The target was an SDR family NAD(P)-dependent oxidoreductase from Clostridioides difficile.

Target sequence: MRKVALVVGGGRSLGEYLSKHLAKVGYNVAIADLNEDNAKKVAEEIKTEFGCKSVGYGCNAIDERQVISTVKAIENDFDRIDLLVYNAGVAVSNKLTDFGY

Starting nanobody, numbered sequentially along the chain, as is the target: QVQLQESGGGLVQAGGSLRLSCKASGITVDDYLVTWYRQAPGKERELVALIRDEISKTTVDSVKGRFTISRDNVQNTVYLEMNNLKPEDTAVYYCNAYDPEDNDDYWGQGTQVTVSS

The predicted pose of the binder on its target:
Amino acid sequence: MRKVALVVGGGRSLGEYLSKHLAKVGYNVAIADLNEDNAKKVAEEIKTEFGCKSVGYGCNAIDERQVISTVKAIENDFDRIDLLVYNAGVAVSNKLTDFGY
Amino acid sequence: QVQLQESGGGLVQAGGSLRLSCKASGITVDDYLVTWYRQAPGKERELVALIRDEISKTTVDSVKGRFTISRDNVQNTVYLEMNNLKPEDTAVYYCNAYDPEDNDDYWGQGTQVTVSS
């Protein structure tokens, strides 16, 4: 079963680079970004270029309710989260409580 | 020809320190996302640290405060400074350089780190 990475801010700049790198090294990639259109665009590029599962989500990462809702949607779509990348930080978590609201 | 060469691994007692080097030739590390991974026997390879520049760098939570990633553009080398080493840090450590424009990446051959209790 392919590992799943969530990249917060993954629709732009360093986050886009990391999302594509993680796809290349064998992750399915969930992309959360304040700009939903950017997140979806990067996810489509990943699917086309790497042939793996990728889905983009609009999410304001400082809004706890949006973060919780987004993580639940990702778990529904991917069944797992093995790696979390956010704001140049990286965490390994399989529970929402590990994010430290 | 592009080559990444890791060095600096070895055997160390718990609590000790090592500095790993990833020296590049054929590319300029400044232009790449450079990532350290590690793989313990019987386990999948896992991300440890990454650097794109002095602002965009970090380590995974399990090694935060103990490991530091840095880059020396003059030596064309990325370093992983490992302090307060623990037996669970025992693994082969690999560096990767990724260029999203070419959608190509390069891997080193790895360097063994063994931490005895």

All structures and binding effects described here were computed, and none was measured.

## Trial 1: T35I

The swap T35I, in CDR1, was predicted to impair binding severely. The binder's Thr35 had only grazed the target's His21, and with isoleucine there the complex could not be modelled reliably. Isoleucine replaces the threonine hydroxyl with a longer, nonpolar branch, so crowding or the loss of a polar group may have been responsible. The starting design remained the parent sequence.

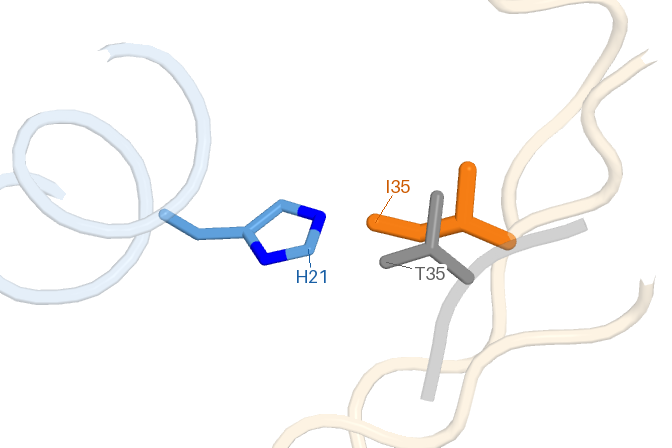
T35I beside the target's His21, with the old side chain in gray, the new one in orange and target residues in blue. Each close-up shows one of several predicted models, with close polar atoms joined by dashes; a bond that most other predictions lack is treated as absent in the text.

## Trial 2: T35V and D105E

With T35V in CDR1 and D105E in CDR3, predicted affinity decreased. In the parent sequence, Asp105 lay against the target's Lys24, but the variant had no dependable binding geometry to compare. Valine is close to threonine in shape but lacks its hydroxyl, while glutamate keeps the charge of aspartate and carries it farther out. Both swaps were conservative, and the loss could not be assigned to either. Neither was kept.

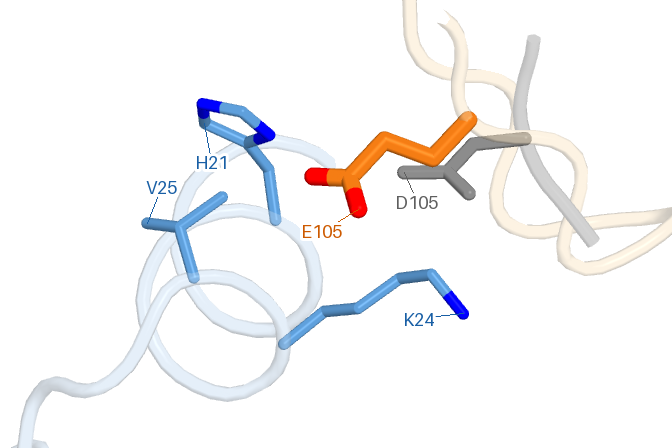
D105E with the target's His21, Lys24 and Val25.

## Trial 3: L33F and N103K

Pairing L33F in CDR1 with N103K in CDR3 was computed to be highly unfavorable. The binder's Leu33 had rested on the target's Leu18 and His21, while Asn103 had touched the target's Phe50 and made a backbone hydrogen bond to Lys24. The variant's placement was uncertain. A rigid phenyl ring may have fitted poorly in the space leucine occupied, or the new lysine may have been repelled by the target's Lys24. Both were dropped.

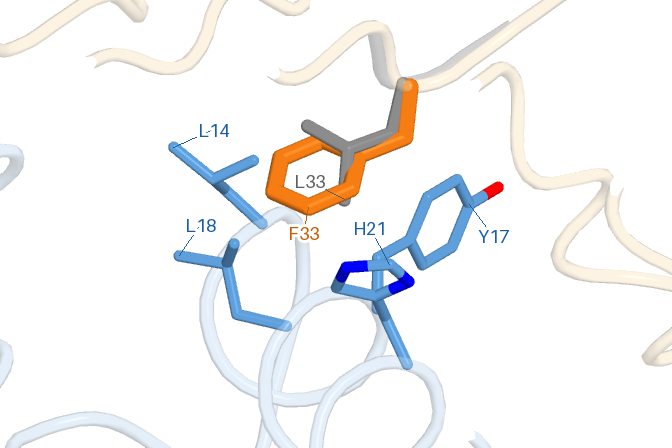
L33F, overlaid on the parent's pose, with the target's Leu14, Tyr17, Leu18 and His21.

## Trial 4: L33S and D104Y

Predicted binding was greatly reduced by L33S together with the CDR3 swap D104Y, and no trustworthy complex emerged. Serine is small and polar, and would leave uncovered much of the surface that the binder's Leu33 had buried on the target's Leu18 and His21. The binder's Asp104 had no consistent partner to lose. That made L33S the likelier cause, although it was not tested alone. The parent sequence stayed as it was.

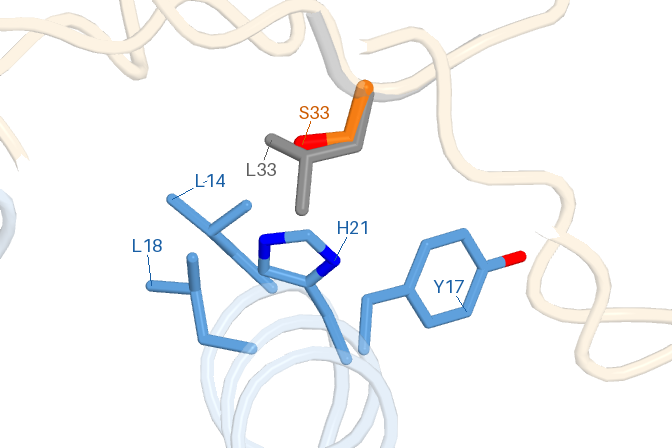
L33S, superimposed on the parent's pose, near the target's Leu14, Tyr17, Leu18 and His21.

## Trial 5: Y98R

On its own, the CDR3 swap Y98R caused predicted affinity to decrease sharply. The binder's Tyr98 had lain across Lys20, His21 and Lys24 on a target helix, a good setting for a flat ring that can cover both histidine and the hydrocarbon stems of lysines. With arginine, the binder found no well-defined position. The swap probably cost that ring packing while also bringing a positive charge near two lysines, and it was discarded.

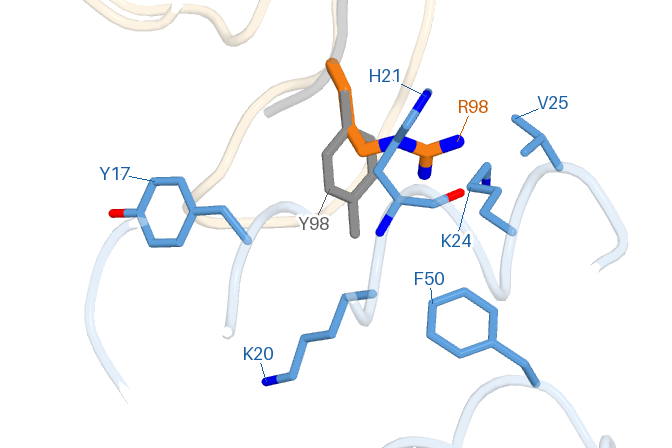
Y98R, placed on the parent's pose, among the target's Tyr17, Lys20, His21, Lys24, Val25 and Phe50.

## Trial 6: Y98L, N103L and D105A

Three CDR3 swaps, Y98L, N103L and D105A, gave a design far inferior by the score. All three original binder residues had contacted the target's Lys24, and the variant could not be placed with confidence. Together the swaps removed an aromatic ring, an amide and a negative charge, leaving only aliphatic side chains at these positions. This plausibly suited the lysine-rich patch poorly, but the individual effects could not be separated. None was carried forward.

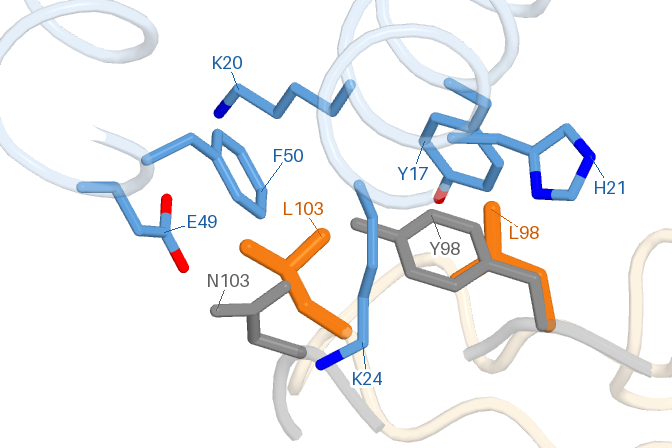
N103L and Y98L, overlaid on the parent's pose, with the target's Tyr17, Lys20, His21, Lys24, Glu49 and Phe50.

## Trial 7: D104F

With D104F, predicted binding was essentially unchanged. The binder's Asp104 had made no lasting contact, and phenylalanine only brushed the target's Lys24. Exchanging a small acid for a large hydrophobic ring to so little effect suggested a position at the margin of the interface. It also strengthened the suspicion that L33S had driven the loss in trial 4. The parent sequence kept Asp104.

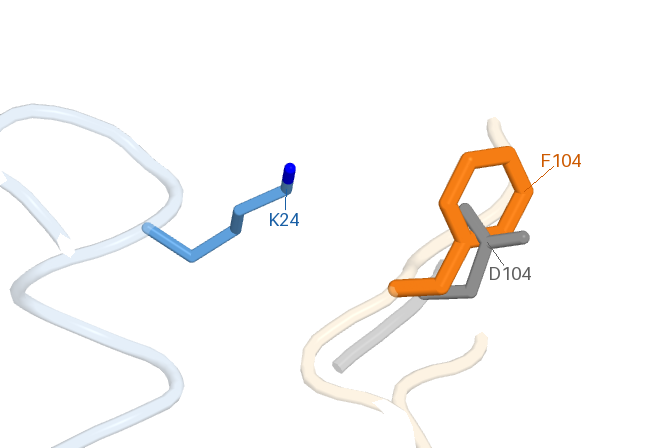
D104F next to the target's Lys24.

## Trial 8: Y98I

The single swap Y98I was computed to be strongly unfavorable. The contacts of the binder's Tyr98 with the target's Lys20, His21 and Lys24 gave way to an unreliable model. Isoleucine adds no charge, so repulsion could not account for every loss at this position. Nor was hydrophobicity enough: a short, branched side chain presumably could not span the three residues as a ring did. Tyr98 was retained.

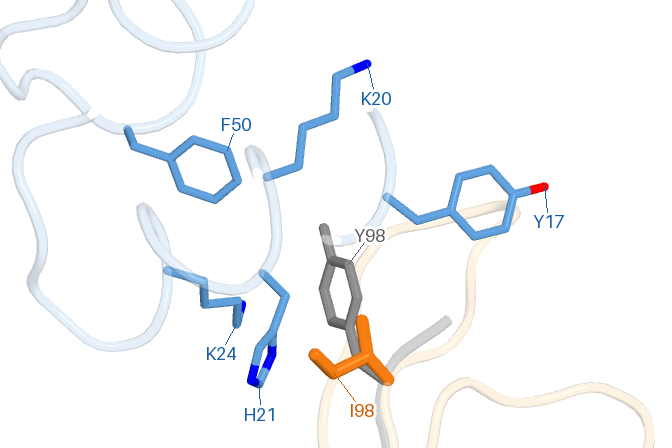
Y98I, laid over the parent's pose, with the target's Tyr17, Lys20, His21, Lys24 and Phe50.

## Trial 9: Y98R and D104H

Combining Y98R with D104H was predicted to impair binding heavily, and again no clear arrangement of the two proteins was found. Y98R alone had already produced a loss of this order, probably by taking the ring away from the target's Lys20, His21 and Lys24. Histidine at the binder's peripheral position 104 did not make up for it, and both swaps were set aside.

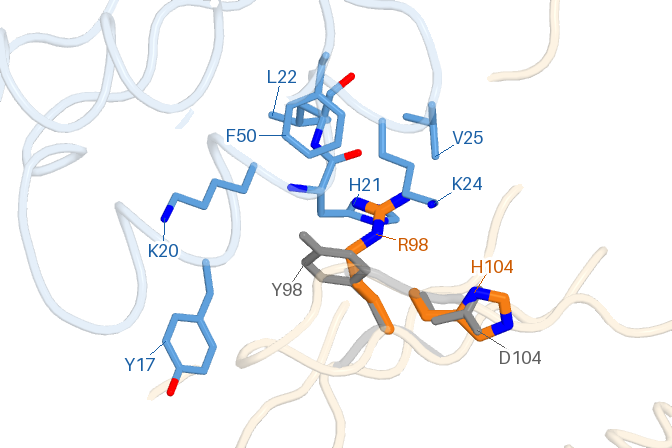
Y98R and D104H, superimposed on the parent's pose, with the target's Tyr17, Lys20, His21, Leu22, Lys24, Val25 and Phe50.

## Trial 10: S56N

The CDR2 swap S56N was predicted to improve binding. The binder's Ser56 had sat against the target's Leu14, and Asn56 did the same. Asparagine is somewhat larger while remaining polar, so it may have covered the leucine more fully, but the contacts themselves did not explain the gain. The S56N design became the parent sequence.

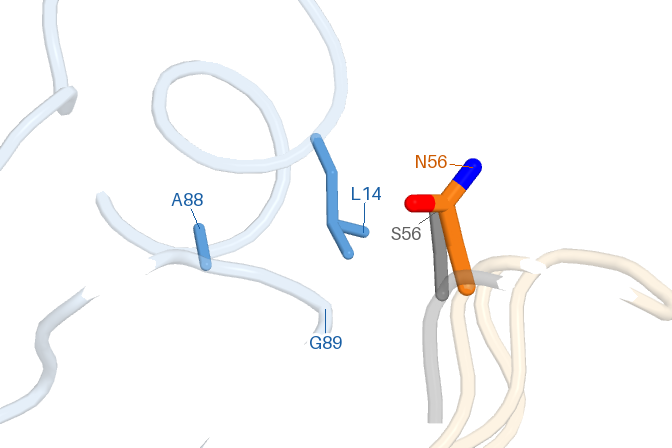
S56N with the target's Leu14, Ala88 and Gly89.

## Trial 11: Y98L, N103L and D105A

When Y98L, N103L and D105A were applied to the new parent sequence, predicted affinity decreased steeply. In this parent, the binder's Asn103 also formed a hydrogen bond with the target's Glu49, which a leucine side chain cannot make. As in trial 6, the variant lacked a credible bound structure. Asn56 evidently could not offset the changes to three CDR3 side chains around the target's Lys24, and the swaps were not adopted.

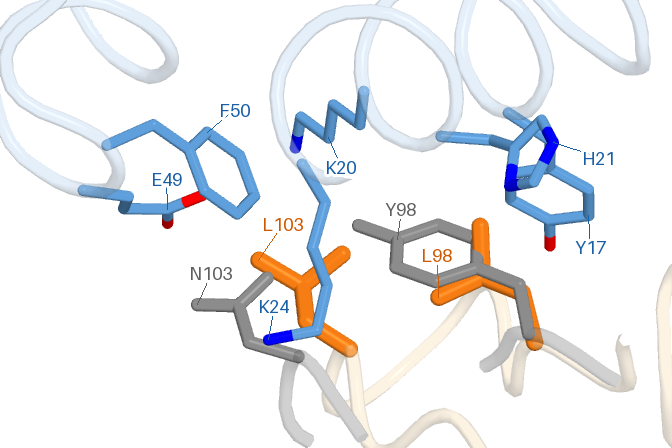
N103L and Y98L, placed on the parent's pose, near the target's Tyr17, Lys20, His21, Lys24, Glu49 and Phe50.

## Trial 12: Y98F and N103Y

Predicted binding was improved by Y98F and N103Y together. The binder's Phe98 kept the contacts with the target's Lys20, His21 and Lys24, suggesting that the ring mattered here and the tyrosine hydroxyl was dispensable.

At binder position 103, tyrosine preserved the backbone hydrogen bond to the target's Lys24 and the contact with Phe50. It gave up the hydrogen bond to Glu49, but leaned against both Glu49 and Lys20 and formed a new hydrogen bond with Lys20. A ring with a polar tip is well suited to such a mix of aromatic and charged neighbors. Elsewhere, the binder's Thr35 settled against the target's His21, and its Leu47 met the target's Leu83. The new contacts pointed toward Tyr103, but neither swap was tested alone. Both entered the parent sequence.

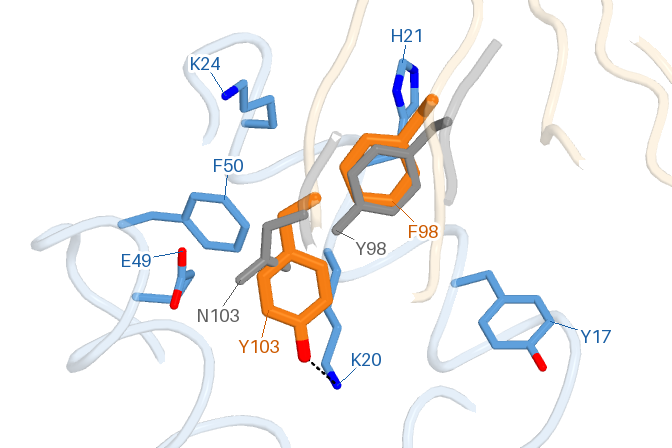
N103Y and Y98F with the target's Tyr17, Lys20, His21, Lys24, Glu49 and Phe50.

## Trial 13: L33Y, F98Q and D105Q

The design carrying L33Y, F98Q and D105Q was much inferior by the score, and its binding mode was unresolved. Tyrosine added bulk where the binder's Leu33 met the target's Leu18 and His21. The two glutamines removed a ring and a negative charge beside the target's Lys24. The result fitted the earlier losses whenever position 98 was not aromatic, though any of the three swaps could have contributed. The parent sequence was left intact.

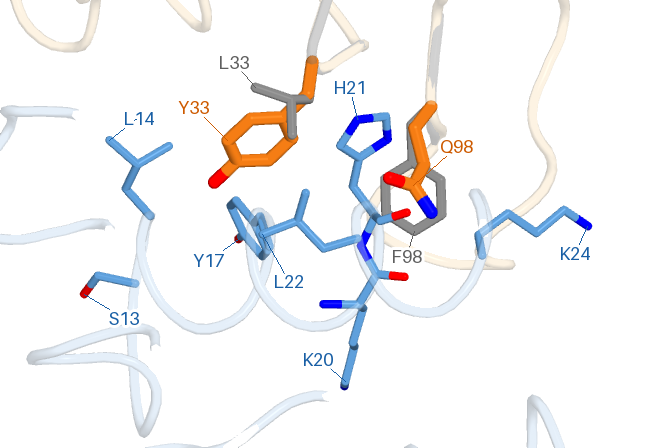
L33Y and F98Q, overlaid on the parent's pose, with the target's Ser13, Leu14, Tyr17, Lys20, His21, Leu22 and Lys24.

## Trial 14: R52F, I55E and P100I

With R52F and I55E in CDR2 and P100I in CDR3, predicted affinity increased. The binder's Arg52 had touched only the target's Leu14, whereas Phe52 reached both Leu14 and Tyr17. An uncharged ring is a natural partner for this leucine and tyrosine on the target helix. The binder's Ile100 rested on Tyr17, as proline had, and position 55 had no persistent target contact before or after. The added contact made Phe52 a plausible contributor, but the gain belonged to the three swaps as a group, and all were carried forward.

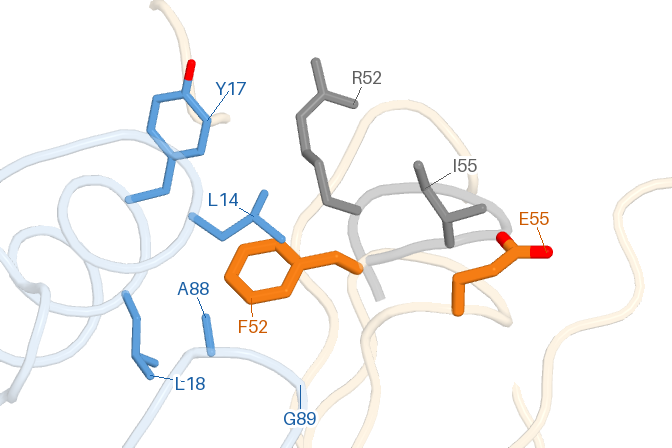
R52F and I55E with the target's Leu14, Tyr17, Leu18, Ala88 and Gly89.

## Trial 15: F52L and T58D

The CDR2 pair F52L and T58D was computed to be very unfavorable. The binder's Leu52 still reached the target's Leu14 and Tyr17, so the larger change in contacts was at position 58. There, threonine had lain against Gly89 and Val90 in a target loop. Aspartate instead touched Ala88 and hydrogen-bonded to the Gly89 backbone, losing Val90. One hydrogen bond may not have repaid the cost of placing a charge against this nonpolar loop, although the loss of the ring at 52 could also have mattered. Neither swap was kept.

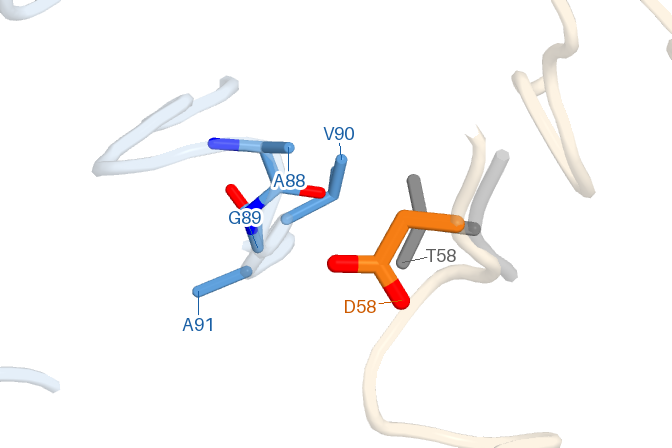
T58D with the target's Ala88, Gly89, Val90 and Ala91.

## Trial 16: F52V

Predicted binding was reduced by F52V alone. The binder's Val52 stayed in contact with the target's Leu14 but no longer reached Tyr17. Since both side chains are hydrophobic, size and shape were the likely difference. This supported a role for the phenylalanine ring in bridging the two target residues, and Phe52 remained in the parent sequence.

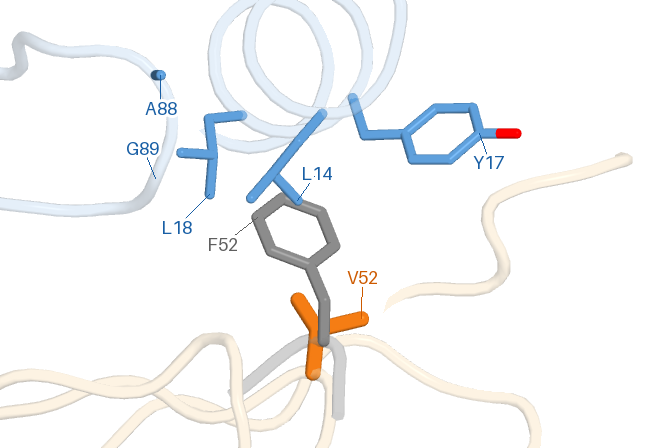
F52V with the target's Leu14, Tyr17, Leu18, Ala88 and Gly89.

## Trial 17: I100L

The swap I100L left predicted affinity about the same. Leucine lay against the target's Tyr17 just as isoleucine had, so this binder position appeared to accept either branching pattern. Elsewhere, the binder's Thr58 lost contact with the target's Val90 with no evident net cost, which suggested that losing Val90 was not the whole explanation for trial 15. Ile100 was retained.

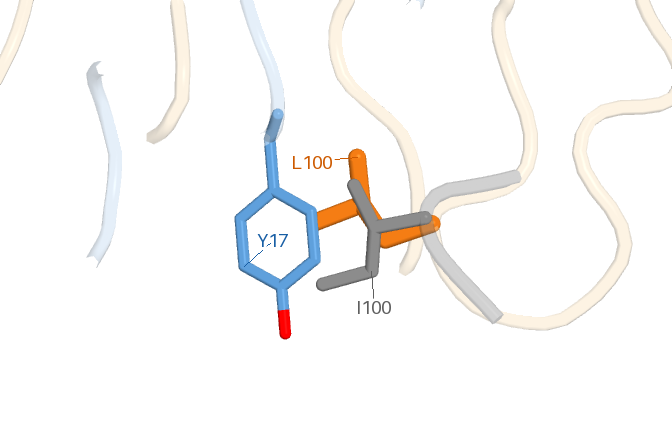
I100L against the target's Tyr17.

## Trial 18: T58G, I100L and D105A

Together, T58G, I100L and D105A were predicted to impair binding greatly, and the complex could no longer be modelled with confidence. Because I100L alone had been neutral, the other two swaps were the likelier causes. Glycine removed the binder side chain that had met the target's Gly89 and Val90, and may have loosened the backbone. Alanine removed the acid beside the target's Lys24. Their separate effects were unknown, and the parent sequence stood.

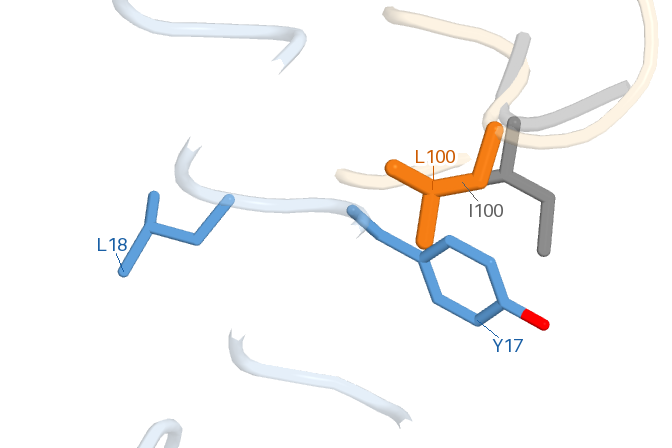
I100L, superimposed on the parent's pose, with the target's Tyr17 and Leu18.

## Final design and target preferences

The best design came from trial 14 and carried R52F, I55E, S56N, Y98F, P100I and N103Y. Its predicted binding was far better than that of the starting nanobody, and its interface was modelled with confidence.

Final sequence: QVQLQESGGGLVQAGGSLRLSCKASGITVDDYLVTWYRQAPGKERELVALIFDEENKTTVDSVKGRFTISRDNVQNTVYLEMNNLKPEDTAVYYCNAFDIEDYDDYWGQGTQVTVSS

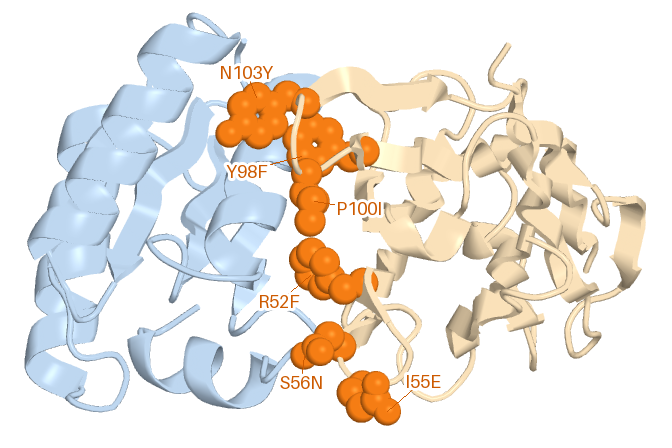
The whole final complex, with the target in pale blue, the binder in pale orange and the side chains that differ from the start as orange spheres.

The predictions favored a binder that covered the target's helical face from Leu14 to Val25 with aromatic and hydrophobic side chains. The clearest preference was for an aromatic ring at binder position 98, tyrosine or phenylalanine, across the target's Lys20, His21 and Lys24. Phenylalanine suited position 52, where it spanned Leu14 and Tyr17, and either isoleucine or leucine served at 100 against Tyr17. Asparagine was preferred to serine at 56, beside Leu14. Tyrosine at 103, gained together with Phe98, linked Lys20 to Glu49 and Phe50.

Framework residues also formed part of the modelled interface, though they were never varied. The binder's Tyr37 hydrogen-bonded to the target's His21, Glu44 formed a salt bridge with Lys3, and Leu47 and Trp107 rested on Leu83 and Val25, respectively. Binder position 104 appeared to have room for change.

The predictions argued against arginine or an aliphatic side chain at binder position 98, isoleucine at 35 and valine at 52. They also favored keeping the binder's Leu33 against Leu18 and His21, Thr58 against the Gly89 loop, and Asp105 beside Lys24. Every design that altered one of those three had lower predicted affinity, although each also carried other swaps.